# Mutating a minibinder against a ParB/Sulfiredoxin domain-containing protein

The target is a ParB/Sulfiredoxin domain-containing protein.

Target sequence: MAYQEYGSTFVHDGKVYHLNDFLRRSETLPVKTVPLKDFEWLLAYAVEEDKDRIKRADYSFPLLITEWEGEWVIIDGWHRFLKAHWDGQSALNVKVIPTDWFKGKGRPFKLKGYRNRVT

Starting binder sequence: VPPTRPQRQLLRYIRSLAQLVRANDGADARRAMRELRAVRRLAEAGDLERALRLLRRVKADYGFENVSYGGIDAAN

Computed backbone of the complex, before any changes:
Amino acid sequence: MAYQEYGSTFVHDGKVYHLNDFLRRSETLPVKTVPLKDFEWLLAYAVEEDKDRIKRADYSFPLLITEWEGEWVIIDGWHRFLKAHWDGQSALNVKVIPTDWFKGKGRPFKLKGYRNRVT
Amino acid sequence: VPPTRPQRQLLRYIRSLAQLVRANDGADARRAMRELRAVRRLAEAGDLERALRLLRRVKADYGFENVSYGGIDAAN
């Protein structure tokens, strides 16, 4: 079976997943409303953010979140969160990913060799 | 001094990346592990900005730039 890249990937608890698989599976999950203040601690990571990406975000689409070690974590929708915060919203619409979705092996990850990059 | 929530979550993410690297072999994996330990030391010291900048460079150097985790990968 050939490995294929299907858009963005993400890591959770030491395993890699394709986001599109989770978006598809999440179509049947209910939308819930959560207080935005429960995520405000994540603003500590908002360093050198791309303002154009935030501007283009559309938080009418629910974020994907899950519980990890007692915390809500964002799987998808970081820029939607940032925009909702900057717009002064009090709540986020989310789909909560059940933790048992992360019980499988995840996807293979192959480390690429060191690259001499200008950054 | 107990770690802050952002410090704890960054350490969890570093642990996750380390698990991915340990599943690989060779000199590249050993180098990437050394660099992730350096990121961890900055995060443990509470220097989130330096830790995040170094983490982004390590991810680019070893091909992790497409392996994201919301919030922590928000730059570049």

All structures and binding outcomes described here are computed predictions, and none has been measured.

## Ala60 to Leu

We examine the Ala60 to Leu mutant for binding, and the prediction is parity with the starting design. In the binder's third helix, Ala60 only grazes target Arg115 and Arg117, and the larger leucine still just brushes Arg115. Extra hydrophobic bulk seems to find little to cover beside these charged residues, so alanine stays.

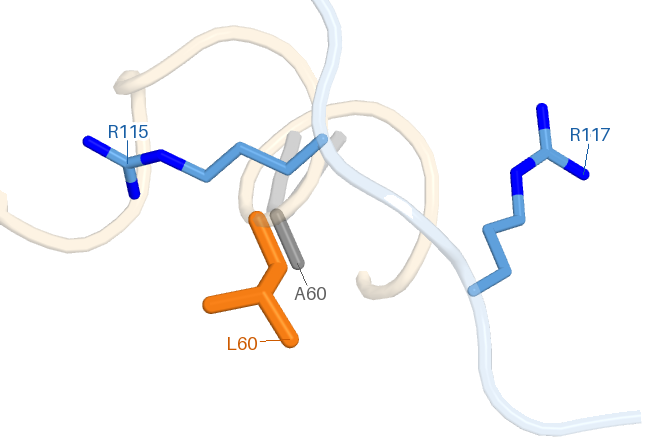
Binder Ala60 (gray) to Leu (orange), with target Arg115 and Arg117 (blue). The close-ups each come from a single predicted structure, whose polar contacts are dashed; some don't hold up in repeat predictions, and the text doesn't count them.

## Tyr69 to Phe

The predicted binding call for Tyr69 to Phe is no change. This binder loop residue rests against target Val11, Trp68 and Val73. Phenylalanine loses Val11 but keeps the other contacts, suggesting that the hydroxyl is dispensable here. Tyrosine is retained.

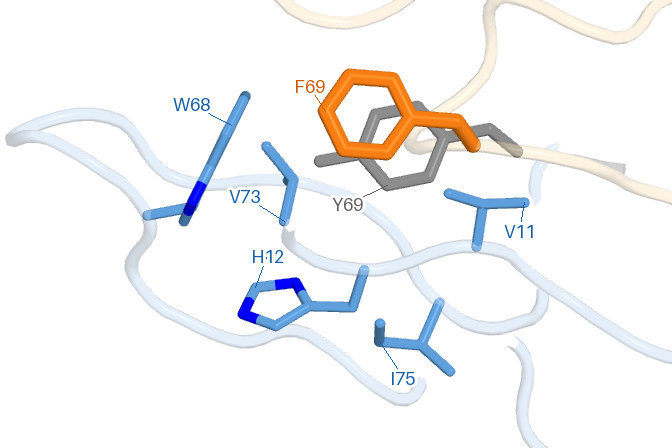
Tyr69 to Phe, with target Val11, His12, Trp68, Val73 and Ile75.

## Arg15 to Gln

The modelled affinity conferred by Arg15 to Gln roughly equals that of the best design so far. From the binder's first helix, Arg15 forms a salt bridge with target Glu69, whereas glutamine makes no lasting contact. The bridge may be expendable because binder Arg12 also pairs with Glu69. The mutation is not kept.

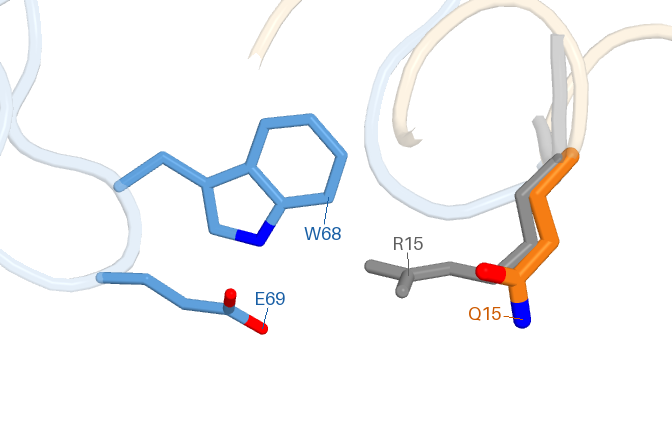
Arg15 to Gln, beside target Trp68 and Glu69.

## Arg8 to Asn

If Arg8 to Asn is engineered into this binder, the target is expected to find it an essentially unchanged partner. The short, neutral asparagine gives up the first-helix salt bridge to target Glu71. Elsewhere, binder Leu48 meets target Tyr45, while binder Tyr69 leaves target Val11. This design appears to tolerate losing the bridge, but arginine stays.

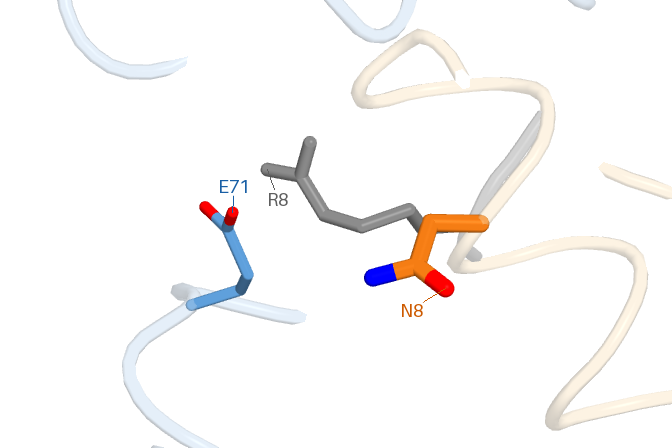
Arg8 to Asn, near target Glu71.

## Tyr62 to Trp

Carrying Tyr62 to Trp, the binder is predicted to bind better than the best design so far. Tyr62, in the third helix, shares a backbone-to-backbone hydrogen bond with target Lys112. Tryptophan trades that bond for packing against Leu111 and Gly113 in the same target loop, while binder Val21 and Asp28 lose their respective contacts with those residues.

A plausible explanation is that the ring shields nonpolar loop surface well enough to outweigh these losses. This mutant becomes the best design so far.

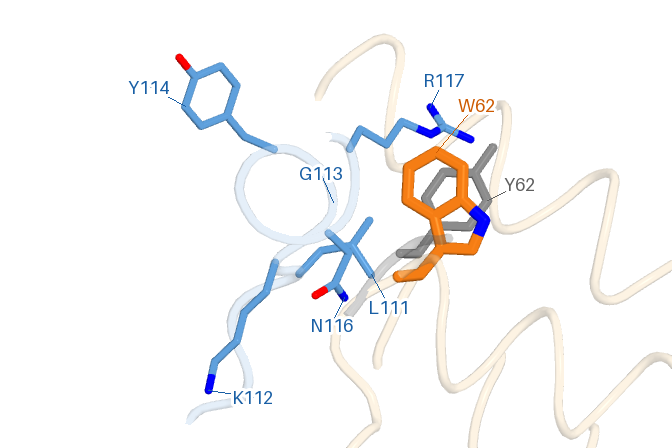
Tyr62 to Trp, with target Leu111, Lys112, Gly113 and Tyr114 among the surrounding residues.

## Pro6 to Ser

For the Pro6 to Ser mutant, computed binding shows a loss relative to the best design so far. Early in the binder's first helix, Pro6 nestles against Trp41, Ala44 and Tyr45 of a target helix, and its backbone hydrogen-bonds to Tyr45. Serine preserves the Tyr45 contacts and hydrogen-bonds to the Trp41 backbone, but no longer packs against Trp41 or Ala44. Binder Tyr69 also slips off target Val73.

Reduced nonpolar packing may account for the loss in this design, and proline remains.

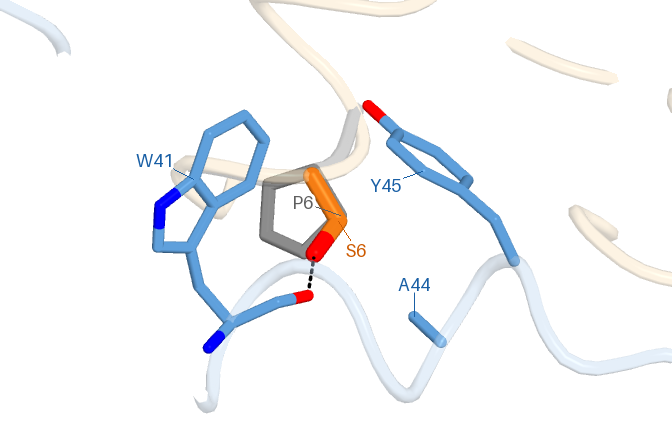
Pro6 to Ser, against target Trp41, Ala44 and Tyr45.

## Ala23 to Gln

The model's binding call for Ala23 to Gln is no change. Ala23, at the end of the binder's first helix, has no persistent target contact. Glutamine reaches out to hydrogen-bond with the backbone of target Phe109. Such a bond may merely replace one made with water, yielding little net benefit, and the mutation is set aside.

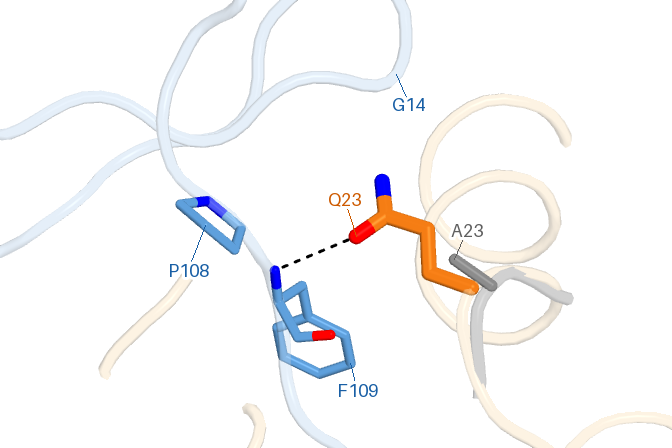
Ala23 to Gln, with target Gly14, Pro108 and Phe109.

## Ala75 to Glu

The predicted affinity conferred by Ala75 to Glu trails that of the best design so far. The position lies in the binder's C-terminal loop, where neither alanine nor glutamate holds a steady contact with the target. The contacts therefore do not explain the loss. Alanine is kept.

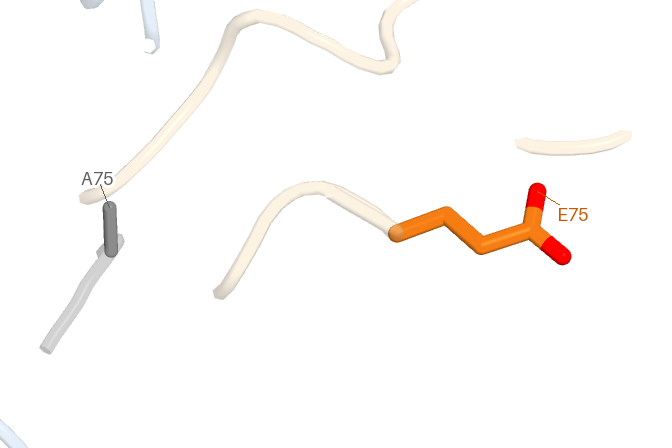
Ala75 to Glu, with the earlier binder superimposed on the new pose and no target residue near enough to show.

## Arg31 to Gln

With Arg31 to Gln built in, the target is predicted to hold the binder about as tightly as before. Neither side chain at this second-helix position engages the target consistently. Contacts appear elsewhere, including binder Ala74 against target Trp78, without shifting the outcome. Arginine stays.

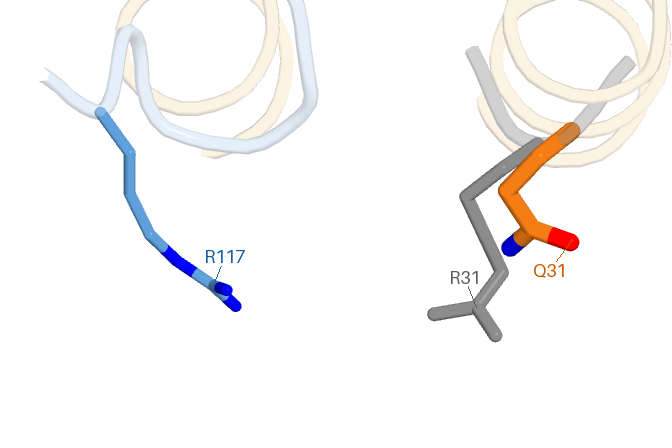
Arg31 to Gln, near target Arg117.

## Leu52 to Glu

Carrying Leu52 to Glu, the binder is expected to bind far worse than the best design so far. Leu52, in the third helix, leans on target Tyr45, which glutamate scarcely reaches. Binder Glu49 also loses its contact with target Val47, although binder Leu10 now lies against Tyr45.

The likely problem is that a carboxylate is costly to strip of water and makes a poor cover for an aromatic surface. Leucine is retained.

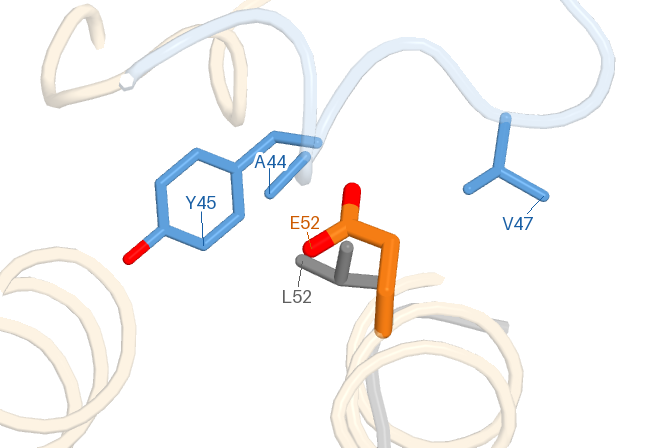
Leu52 to Glu, with target Ala44, Tyr45 and Val47.

## Gln9 to Ile

When the Gln9 to Ile mutant is modelled, the result is a gain in binding over the best design so far. In the binder's first helix, Gln9 lies against target Trp41 and Tyr45. Isoleucine keeps Trp41 and exchanges Tyr45 for Trp68, Glu69 and Glu71. Alongside it, binder Arg8 gains a hydrogen bond to the target's Glu69 backbone, and binder Tyr13 settles against Trp68.

A branched hydrocarbon probably suits the space between the target tryptophans better than a polar amide does. This mutant, carrying both Ile9 and Trp62, becomes the best design so far.

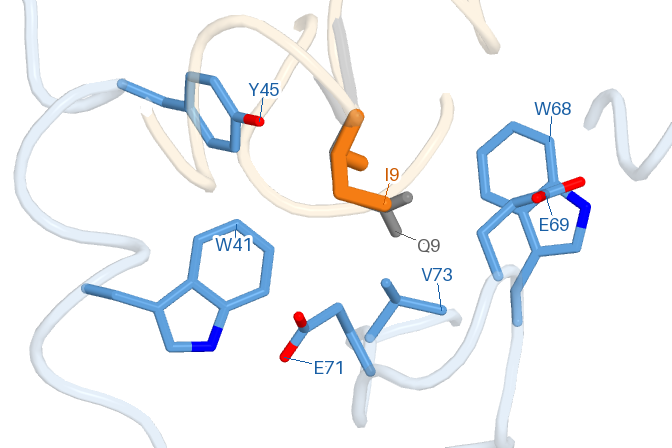
Gln9 to Ile, among target Trp41, Tyr45, Trp68, Glu69, Glu71 and Val73.

## Pro6 to Ser, with Ile9 present

The computed binding call for Pro6 to Ser in this background is no change. Serine again loses target Ala44 and keeps the Tyr45 contacts, but this time it also stays packed against Trp41. That difference, perhaps supported by binder Ile9, could explain why the earlier penalty disappears. A mutation's effect can depend on its neighbors. With nothing gained, proline stays.

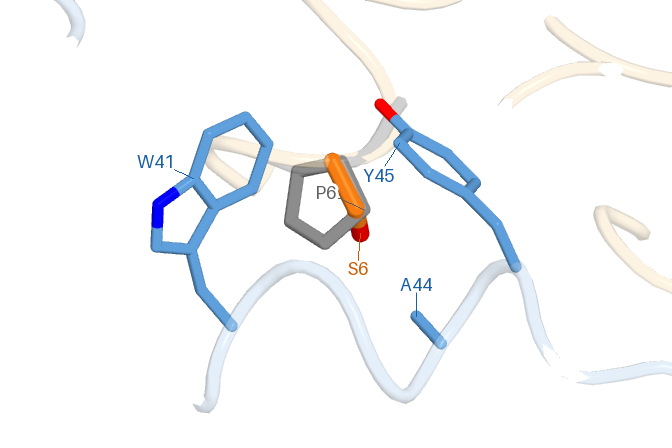
Pro6 to Ser, beside target Trp41, Ala44 and Tyr45.

## Ala75 to Ser

The affinity expected from Ala75 to Ser matches that of the best design so far. Alanine makes no stable target contact from the binder's tail, and serine only skims target Arg53. A small, neutral replacement is tolerated where glutamate was unfavorable, though the contacts do not reveal why. The mutation is not adopted.

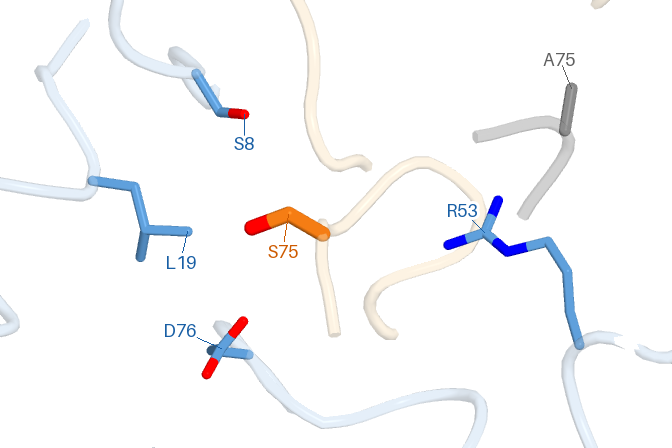
Ala75 to Ser, with the earlier binder superimposed on the new pose, near target Ser8, Leu19, Arg53 and Asp76.

## Val1 to Pro

If Val1 to Pro is introduced, the target should, by the model, find the binder an unchanged partner. Neither residue makes a lasting target contact from the binder's N-terminus, so the more rigid proline presumably has little to influence. Valine remains.

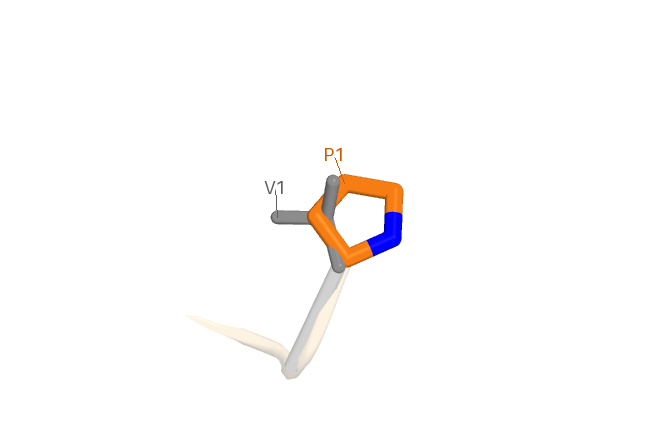
Val1 to Pro, with no target residue close enough to appear.

## Ala23 to Gln, with Ile9 present

Carrying Ala23 to Gln, the binder is predicted to bind like the best design so far. Glutamine again supplies the hydrogen bond to the target's Phe109 backbone that alanine cannot make. The bond has now appeared in both backgrounds without a predicted benefit, so alanine is kept.

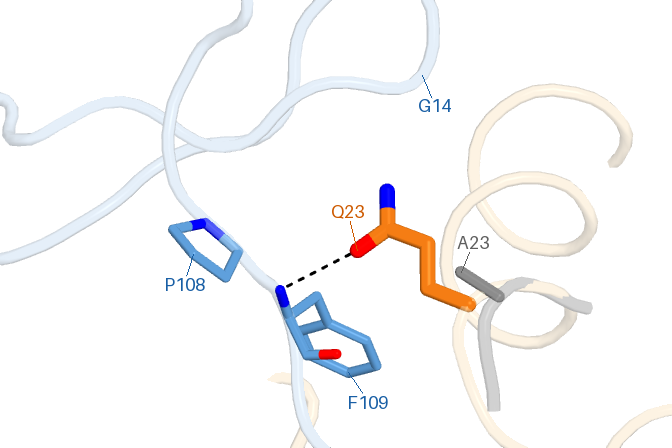
Ala23 to Gln, beside target Gly14, Pro108 and Phe109.

## Trp62 to Phe

Modelled binding of the Trp62 to Phe mutant is on a par with the best design so far. Here the binder's tryptophan covers target Leu111, Gly113 and Tyr114. Phenylalanine loses Gly113, keeps Leu111 and Tyr114, and recovers the backbone hydrogen bond with Lys112.

Both rings pack against Leu111, which the original tyrosine did not. This suggests that aromatic packing against the loop matters more than tryptophan's size. Trp62 is retained.

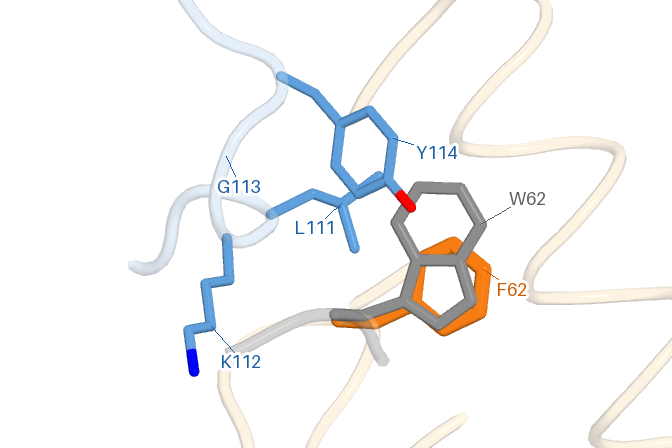
Trp62 to Phe, along target Leu111, Lys112, Gly113 and Tyr114.

## Asp28 to Gln

The predicted call for Asp28 to Gln is no change in binding. From the binder's second helix, Asp28 lightly touches target Leu111 and Gly113. Glutamine extends this to Lys112 and Tyr114, while binder Asp61 loses its packing against Tyr114. The added contacts are probably too glancing to matter, and aspartate stays.

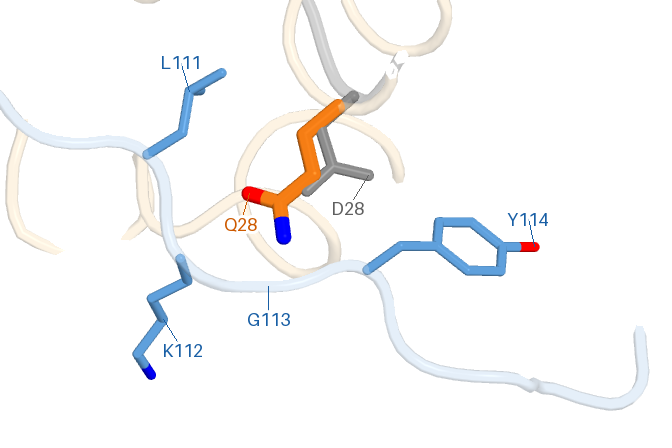
Asp28 to Gln, near target Leu111, Lys112, Gly113 and Tyr114.

## Arg57 to Gln

The computed affinity conferred by Arg57 to Gln is about equal to that of the best design so far. Neither residue maintains a target contact from this position in the binder's third helix, so its positive charge appears to matter little. The mutation is not carried forward.

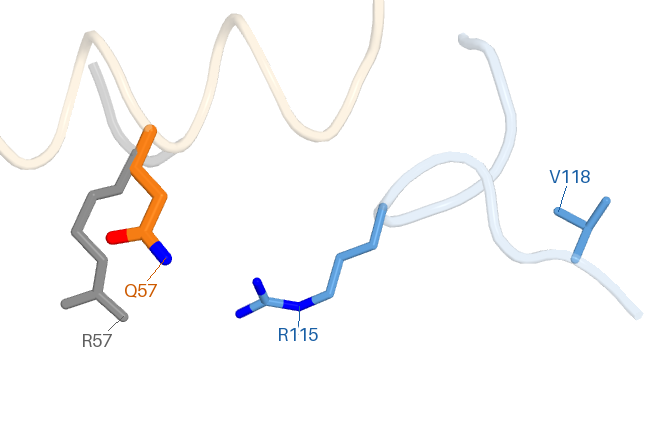
Arg57 to Gln, near target Arg115 and Val118.

## Arg8 to Gln

If Arg8 to Gln is engineered into this binder, the target is predicted to find it a far looser partner. Binder Arg8 now lies along target Glu71, forms a salt bridge with it and hydrogen-bonds to the Glu69 backbone. Glutamine keeps none of this. Binder Arg5 takes up a bond to the Glu69 backbone but comes away from target Trp41.

Asparagine was tolerated earlier, when Arg8 supplied only the salt bridge. Arginine may have become more important once Ile9 was in place, although the two tests differ in both replacement and background. Arg8 stays.

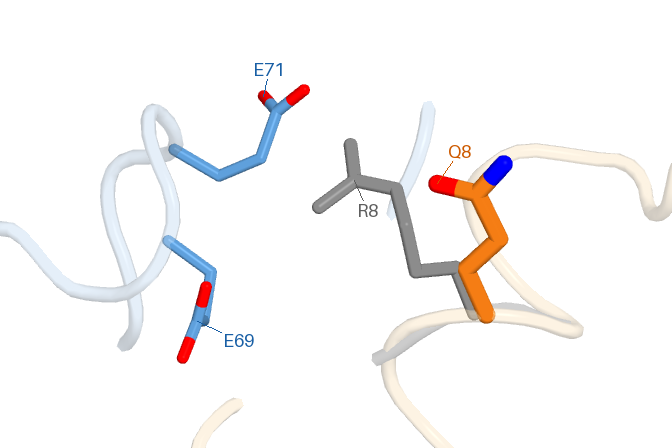
Arg8 to Gln, with target Glu69 and Glu71.

## The final design

The best design overall carries Tyr62 to Trp and Gln9 to Ile. It is predicted to bind better than the starting design, and its interface is modelled with confidence.

Final binder sequence: VPPTRPQRILLRYIRSLAQLVRANDGADARRAMRELRAVRRLAEAGDLERALRLLRRVKADWGFENVSYGGIDAAN

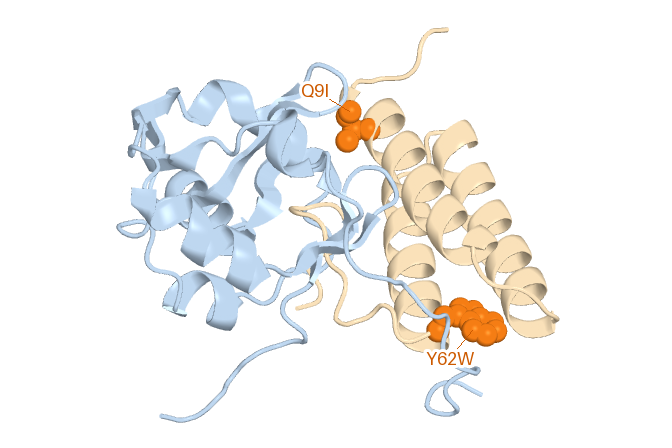
The final complex, with the target in pale blue, the binder in pale orange and the side chains changed from the start as orange spheres.

## What this target wants from a binder

The predictions favor nonpolar side chains against the target's aromatic and aliphatic surfaces. Binder position 9 does well with isoleucine between target Trp41 and Trp68, and position 52 with leucine against Tyr45 and Val47. Position 62 favors tryptophan or phenylalanine against the loop from Leu111 to Tyr114. Proline is the safer choice at position 6, since serine is tolerated in only one background. Binder position 69 accepts tyrosine or phenylalanine against target Trp68 and Val73.

Among polar contacts, the predictions favor keeping binder Arg8 beside target Glu69 and Glu71, particularly with Ile9 present. The modelled interface also includes binder Leu20 against target Val11, Val16 and Phe109, and backbone hydrogen bonds from binder Ser68 and Gly70 to target strands. Those positions were not mutated, so their preferences remain untested.

The predictions argue most strongly against glutamate at binder position 52 and glutamine at position 8 in the final design, and also against glutamate at position 75. The mutations tried at positions 1, 15, 23, 28, 31, 57 and 60 bring no predicted gain. Here, close nonpolar packing is favored over an extra hydrogen bond or a glancing contact at the edge of the interface.